# Mutating a nanobody against a Dyadobacter CHRD domain-containing protein

The target is a CHRD domain-containing protein from Dyadobacter, or possibly one domain of it: MAFSCDDHVVPEEPTEEPVTAFTSTSAGLAFNLVIYNYTFGSLGMVPVMEHGIVRVNADVNSVGILPTVDDKKIISNEAAAVKIFGVFEVVTPELKKIYYRPYAILENGNVIYGNVNSIISNP

The starting binder is a nanobody of 119 residues: QVQLVESGGGLVQPGGSLRLSCAASGSTSNILGMGWYRQAPGEQRESVASMSGVYLELYADSVKGRFTISRDNAKNTVALQMNSLKPEDTAVYYCHAFLLDGTKFETYWGQGTQVTVSS

Here is the predicted structure of the unmutated complex.
Amino acid sequence: MAFSCDDHVVPEEPTEEPVTAFTSTSAGLAFNLVIYNYTFGSLGMVPVMEHGIVRVNADVNSVGILPTVDDKKIISNEAAAVKIFGVFEVVTPELKKIYYRPYAILENGNVIYGNVNSIISNP
Amino acid sequence: QVQLVESGGGLVQPGGSLRLSCAASGSTSNILGMGWYRQAPGEQRESVASMSGVYLELYADSVKGRFTISRDNAKNTVALQMNSLKPEDTAVYYCHAFLLDGTKFETYWGQGTQVTVSS
Repeated sequence: MAFSCDDHVVPEEPTEEPVTAFTSTSAGLAFNLVIYNYTFGSLGMVPVMEHGIVRVNADVNSVGILPTVDDKKIISNEAAAVKIFGVFEVVTPELKKIYYRPYAILENGNVIYGNVNSIISNP
Repeated sequence: QVQLVESGGGLVQPGGSLRLSCAASGSTSNILGMGWYRQAPGEQRESVASMSGVYLELYADSVKGRFTISRDNAKNTVALQMNSLKPEDTAVYYCHAFLLDGTKFETYWGQGTQVTVSS
């Protein structure tokens, strides 16, 4: 006896469930702004409650700093989507070398980060 | 590729007004900010006014209260209303734009328009 249904539509195998992830991060300077950009490459099933850039201002000789959500946040006003985003902050005299990465806080409390980069804001 | 074209420069007496306009053309879909720099002879180019994103307006301290940046109905056009002009505002005014192209930050300059404030 066959244990499968004969004339049913065979369900497609589940695709791998997408996860919330970033694919790019960079920054530039214009008009006395630091301009950050980042891209979600995919969004998972858990809603994104907040996303943006986390950053640390550090000495120009610093190395290996990883910003977290406990550091300065620059929060996007847009809902998360699979696209590029931009956020800005005004350059101040205290900003020297900025380590930054994108972040997303999920509804379940998990935090997703992208790759860290740095920029010299006052050369 | 983006091209920026300024218009509206000229000669005006002190206390007068001018309105500059800048239109962007080409691959403009990723422009995130536009505005104005100026350069007087022998001086460095300085930021004057900008409009970035939807609502972020910045002005140099020397022009606050006298200059107003605005966006025309086309998102890729900005204007600079310059009131109460002074001789020290004499400069070439350059339109400048920044945009994001995937992971790249890119900027563009116009060719400039002369503003001369002289009695």

The site lies mostly on the target's strands, including Ala27 to Ala30, Leu33, Ile35, Asn37, Ile84 and Phe88, with Phe31 in a loop. In the starting design, binder Tyr37, Ser47, Ser50, His96 and Phe98 gather around target Phe31, and Tyr37 also hydrogen-bonds to its backbone. The binder's CDR2 loop meets target Leu33, Phe88 and Val90, while its CDR3 loop extends over target Gly28, Ala30, Ile35, Asn37 and Ile84.

All structures and binding effects here are computed, and none has been measured. Residues are numbered sequentially along each chain, without an antibody numbering scheme. Each round makes one mutation in the parent, meaning the best binder so far.

1. Is Ser52Pro a help, a hindrance or neither for binding the target? It is a predicted help. Ser52, in CDR2, only grazes target Phe31, Leu33 and Phe88, whereas proline rests against Leu33 and Phe88. Its compact nonpolar ring plausibly suits these hydrophobic neighbours and may steady the loop. Elsewhere, binder Phe105 gains target Ala27, and binder Leu58 loses target Val90. This variant becomes the parent.

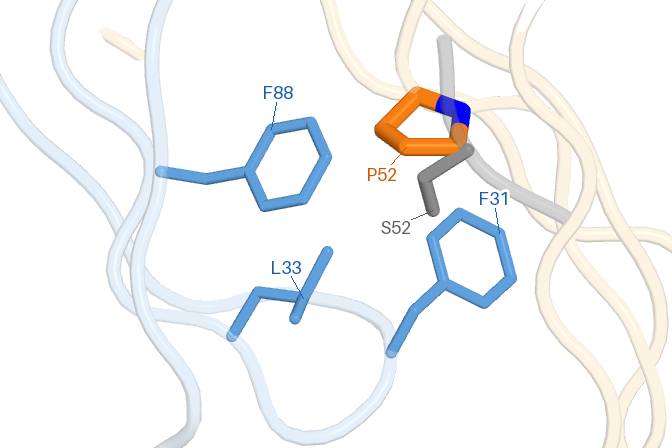
Ser52Pro is shown with the old side chain in gray, the new one in orange, and target Phe31, Leu33 and Phe88 in blue. Here and below, any dashes link polar atoms that lie close in one sampled model; the text counts only contacts that most of the models share.

2. Is the His96Thr variant predicted to bind more strongly? No, it is predicted to bind far more weakly. Both side chains at this CDR3 position touch target Phe31, so the contacts alone do not explain the drop. A small, branched threonine may be a poor substitute for a flat ring beside an aromatic partner. His96 stays.

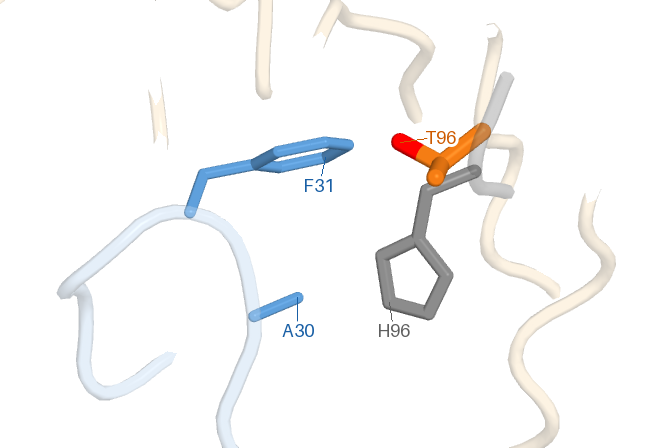
His96Thr is shown beside target Ala30 and Phe31.

3. How does Gly35Ile compare with the parent? It is expected to underperform by a wide margin. Binder Gly35, in CDR1, lies just within reach of target Phe31, and the isoleucine variant cannot be placed reliably on the target. Having no side chain here probably leaves room for the target's ring. Glycine is kept.

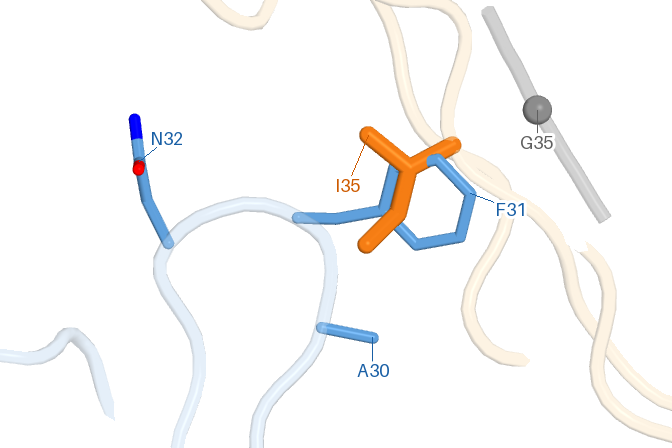
Gly35Ile is laid onto the parent's pose, with target Ala30, Phe31 and Asn32.

4. What is the verdict on Phe98Leu: help, hindrance or neither? It is predicted to be a large hindrance. Phe98, in CDR3, spans target Ala30, Phe31 and Ile35. The leucine variant has no dependable pose, so its contacts are unknown, but the result suggests that hydrophobic character alone cannot replace the broad ring. The parent is unchanged.

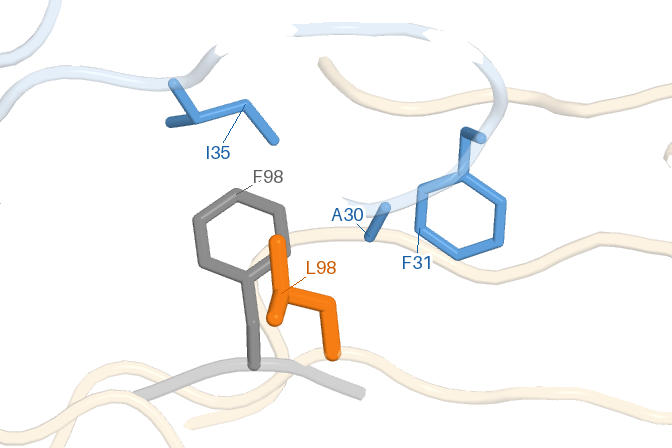
Phe98Leu appears with target Ala30, Phe31 and Ile35.

5. Does Phe105Ser strengthen predicted binding? No, it greatly weakens it in the model. Phe105, also in CDR3, lies across target Ala27, Gly28, Leu29 and Ile35. With serine, the binder's placement is uncertain. Alanine and glycine leave a strand open to a flat ring, and a small polar group probably cannot cover that surface. Phe105 stays.

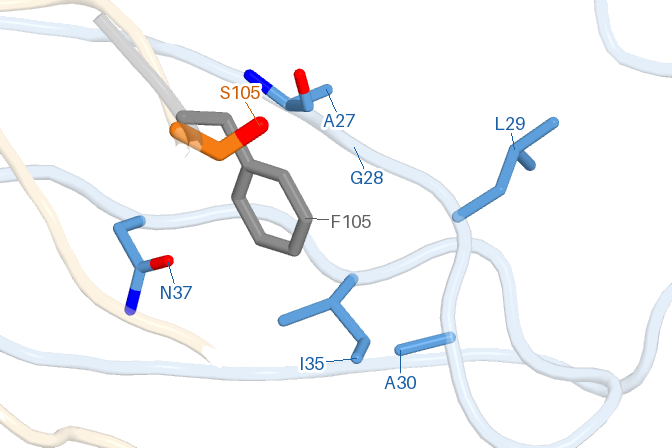
Phe105Ser is overlaid on the parent's pose, near target Ala27 to Ala30, Ile35 and Asn37.

6. How does Phe98Asp fare against the parent? It is predicted to fall far short and is dropped. The ring that meets target Ala30, Phe31 and Ile35 is gone, and no trustworthy arrangement of the complex emerges. Burying a carboxylate among these nonpolar side chains would probably cost it its water without supplying a partner.

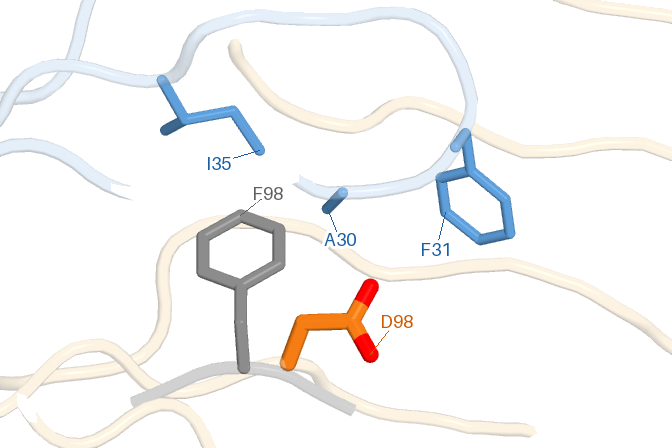
Phe98Asp is drawn with target Ala30, Phe31 and Ile35.

7. Does Phe105Leu help, hinder or make no difference? The prediction is a severe hindrance. The parent's ring covers target Ala27 to Leu29 and Ile35, while the variant's pose is too uncertain to read. Leucine is still nonpolar, so the ring's size and flatness seem to matter. The mutation is set aside.

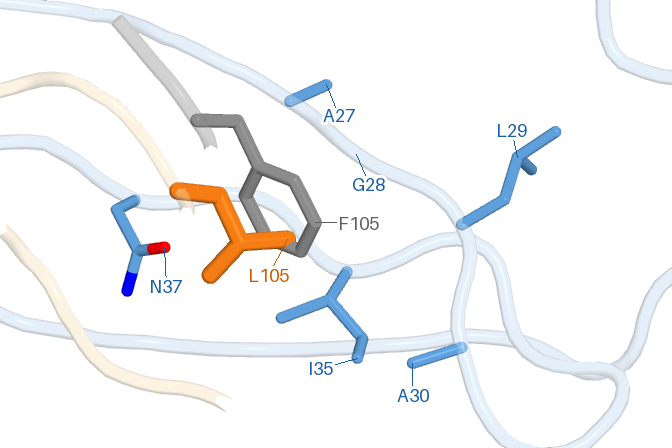
Phe105Leu is shown near target Ala27 to Ala30, Ile35 and Asn37.

8. Is the Leu56Asp variant expected to bind more strongly? Yes, its predicted binding is stronger. Leucine and aspartate at this CDR2 position both lean on target Phe88, so no new contact accounts for the gain. The position may be partly exposed to water, where a short charged side chain would be more comfortable. The new parent carries Pro52 and Asp56.

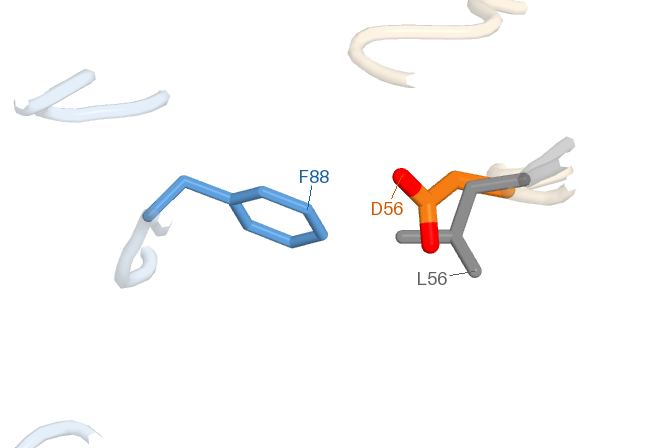
Leu56Asp is shown next to target Phe88.

9. How does Phe98Leu perform now that the parent has Asp56? It is again predicted to do far worse. Leucine keeps target Ala30 and Ile35 but loses Phe31, which suggests that contact between the two aromatic rings matters. Binder Phe105 also changes partners, gaining target Ser26 and Asn37 and losing Leu29. Phe98 is retained.

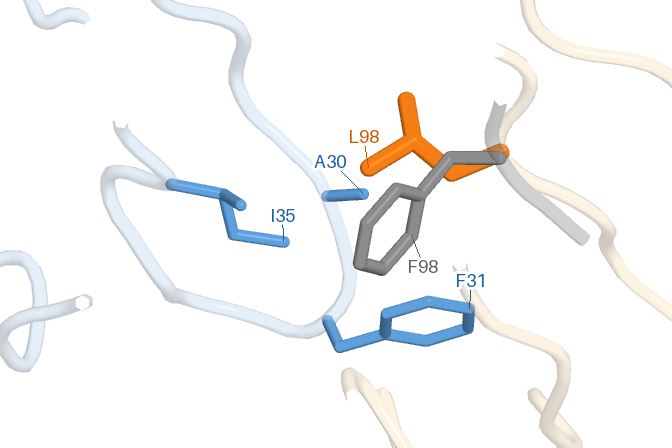
Phe98Leu, in the Asp56 background, appears with target Ala30, Phe31 and Ile35.

10. Is Phe105Tyr a help, a hindrance or neither? It is a predicted hindrance. Tyrosine keeps target Ala27 and Gly28, reaches Ser26, and hydrogen-bonds to Asn37 and the backbone of Ile35. The backbone of binder Thr103 also gains a hydrogen bond to target Ser26. However, the ring no longer packs against target Leu29 or Ile35, and binder Phe98 loses target Ala30. The added bonds apparently do not repay the lost nonpolar fit, and the parent stands.

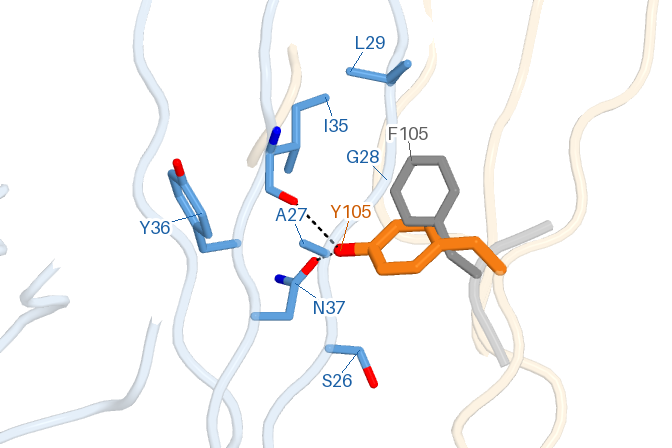
Phe105Tyr is drawn with target Ser26 to Leu29 and Ile35 to Asn37.

11. Is Phe105Ser predicted to tighten binding in the present parent? No, the modelled binding is much weaker. Serine trades the ring's packing for a hydrogen bond to the backbone of target Ala27. Binder Phe98 gains target Gly28 but loses Phe31, and binder Leu32 replaces Leu100 against target Asn37. Removing the ring seems to unsettle the rest of CDR3, and serine is not kept.

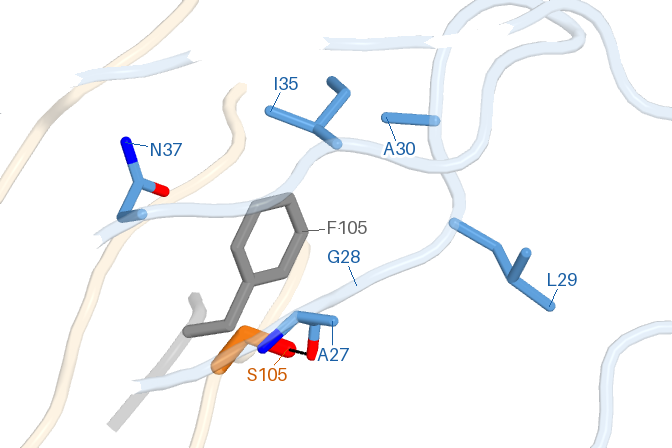
Phe105Ser, in the Asp56 background, is shown with target Ala27 to Ala30, Ile35 and Asn37.

12. How does Asp56Met measure up to the parent? It is expected to underperform. Methionine touches target Phe88 as aspartate does, leaving the difference unexplained by contacts. Aspartate has now ranked above both leucine and methionine, which fits a preference for something short or polar here. Asp56 stays.

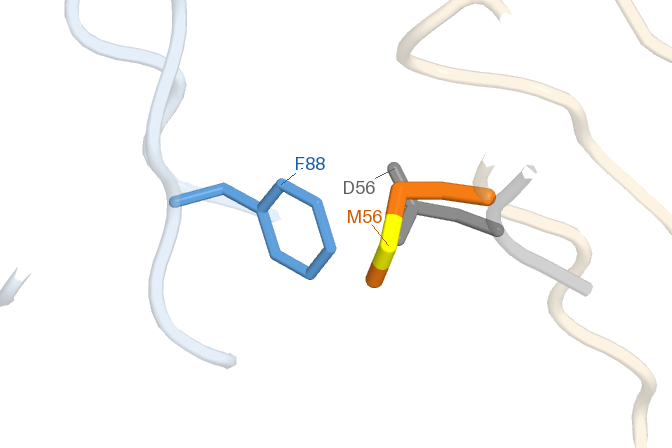
Asp56Met appears beside target Phe88.

13. Does Phe105Leu help or hinder the present parent, or do neither? It is computed to hinder it greatly. Leucine holds on to target Gly28 but gives up Ala27, Leu29 and Ile35. A new hydrogen bond from the backbone of binder Thr103 to target Ser26 apparently cannot offset the smaller footprint. The parent is kept.

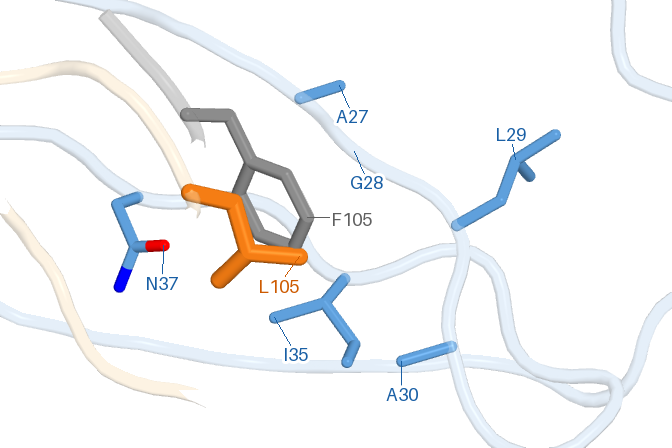
Phe105Leu, in the Asp56 background, is drawn with target Ala27 to Ala30, Ile35 and Asn37.

14. Should the His96Val variant be expected to bind more strongly? No, it is predicted to bind far more weakly. Valine still meets target Phe31, but binder Phe98 loses target Ala30. Like threonine, valine is short and branches near the backbone, so it may fail to support the neighbouring ring as histidine does. His96 remains.

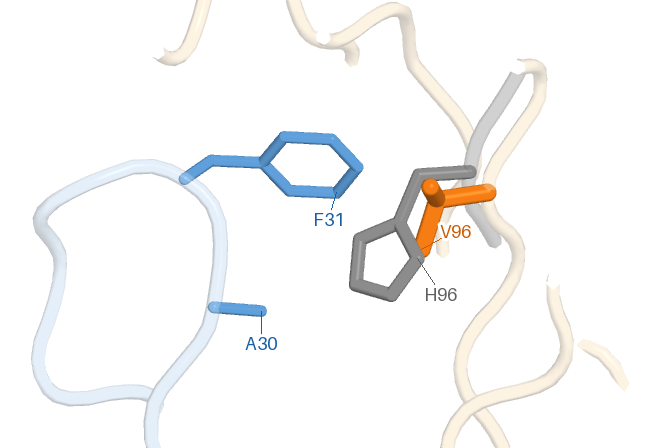
His96Val is shown with target Ala30 and Phe31.

15. How does Phe105Ile compare with the parent? It is predicted to underperform badly and is discarded. Isoleucine reaches target Ala27 and Gly28 but misses Leu29 and Ile35, and binder Leu100 parts from target Asn37. As with leucine, a branched aliphatic group seems unable to bridge the surface that phenylalanine covers.

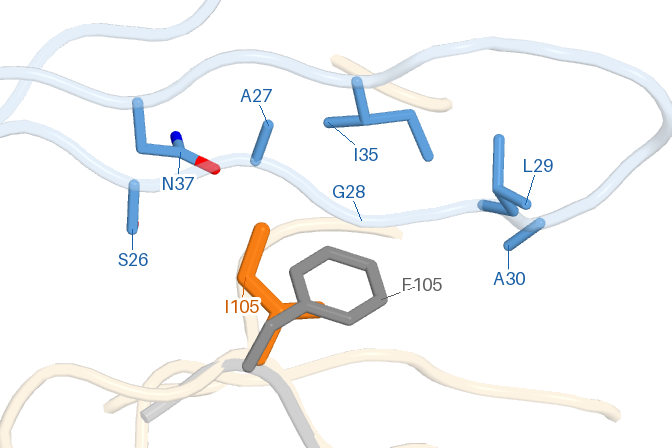
Phe105Ile appears among target Ser26 to Ala30, Ile35 and Asn37.

16. What is the verdict on Pro52Leu: help, hindrance or neither? It is a large predicted hindrance. Leucine keeps target Phe88 but exchanges Leu33 for Phe31 and Ile35. Binder Asp56 loses target Phe88, and binder Phe105 swaps target Leu29 for Ser26. The longer, more flexible side chain may nudge the binder out of its seat. Pro52 stays.

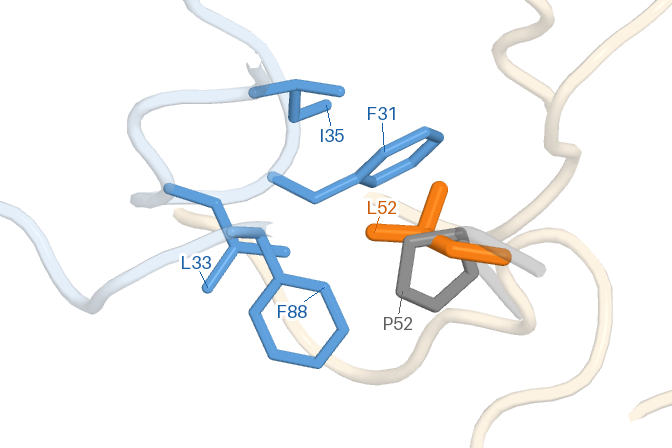
Pro52Leu is drawn with target Phe31, Leu33, Ile35 and Phe88.

17. Is the His96Phe variant predicted to hold the target more tightly? No, its computed binding is far weaker. Phenylalanine keeps target Phe31 and adds Ala30, while binder Phe98 loses that same alanine. The larger ring may crowd its neighbour. Together with threonine and valine, this suggests that the position depends on histidine's particular shape or polarity. The parent is unchanged.

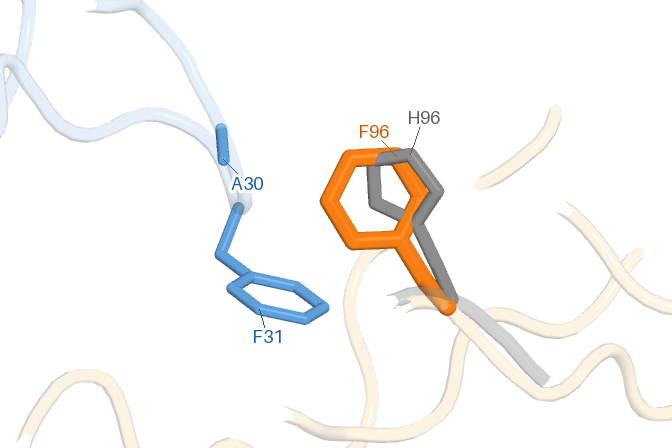
His96Phe appears beside target Ala30 and Phe31.

18. How does Ser50Trp fare against the parent? It is expected to do far worse. Ser50, in CDR2, sits against target Phe31, and the tryptophan variant yields no reliable pose. As with Gly35Ile, a likely explanation is that added bulk fills space the target's ring needs. Serine is kept.

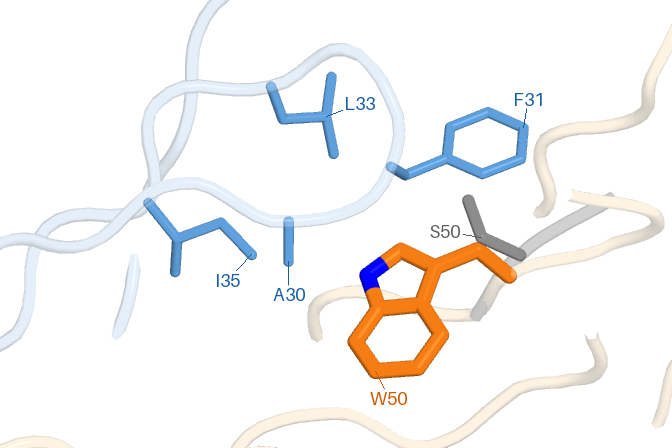
Ser50Trp is shown with target Ala30, Phe31, Leu33 and Ile35.

The best design overall carries Ser52Pro and Leu56Asp: QVQLVESGGGLVQPGGSLRLSCAASGSTSNILGMGWYRQAPGEQRESVASMPGVYDELYADSVKGRFTISRDNAKNTVALQMNSLKPEDTAVYYCHAFLLDGTKFETYWGQGTQVTVSS

It is predicted to bind far better than the starting nanobody, and its interface is modelled with confidence.

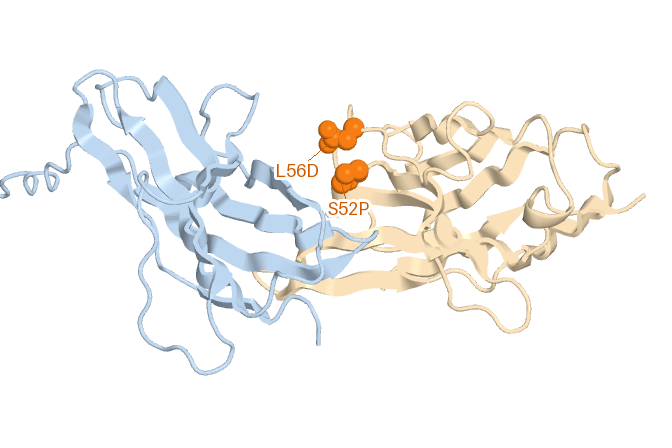
The whole final complex shows the target in pale blue and the binder in pale orange, with binder Pro52 and Asp56 as orange spheres.

The predictions favor a binder that makes room for target Phe31 and surrounds it closely. That means small residues at binder Gly35 and Ser50, histidine at 96 and phenylalanine at 98. Binder Tyr37 and Ser47 also line this pocket, while Leu58 and Leu100 touch the target's strands, but these four are never mutated, so their preferences are untested.

Away from the pocket, the predictions favor phenylalanine at binder position 105, lying across target Ala27 to Leu29 and Ile35. Tyrosine is the least damaging replacement tried, though still a loss. Near target Leu33 and Phe88, they favor a compact proline at binder position 52, and aspartate over leucine or methionine at 56.

The changes to avoid, on these predictions, are adding bulk around target Phe31, replacing binder His96, and putting aliphatic or small polar side chains in place of binder Phe98 or Phe105. Extra hydrogen bonds appear to be a poor trade when they cost the packing of those rings.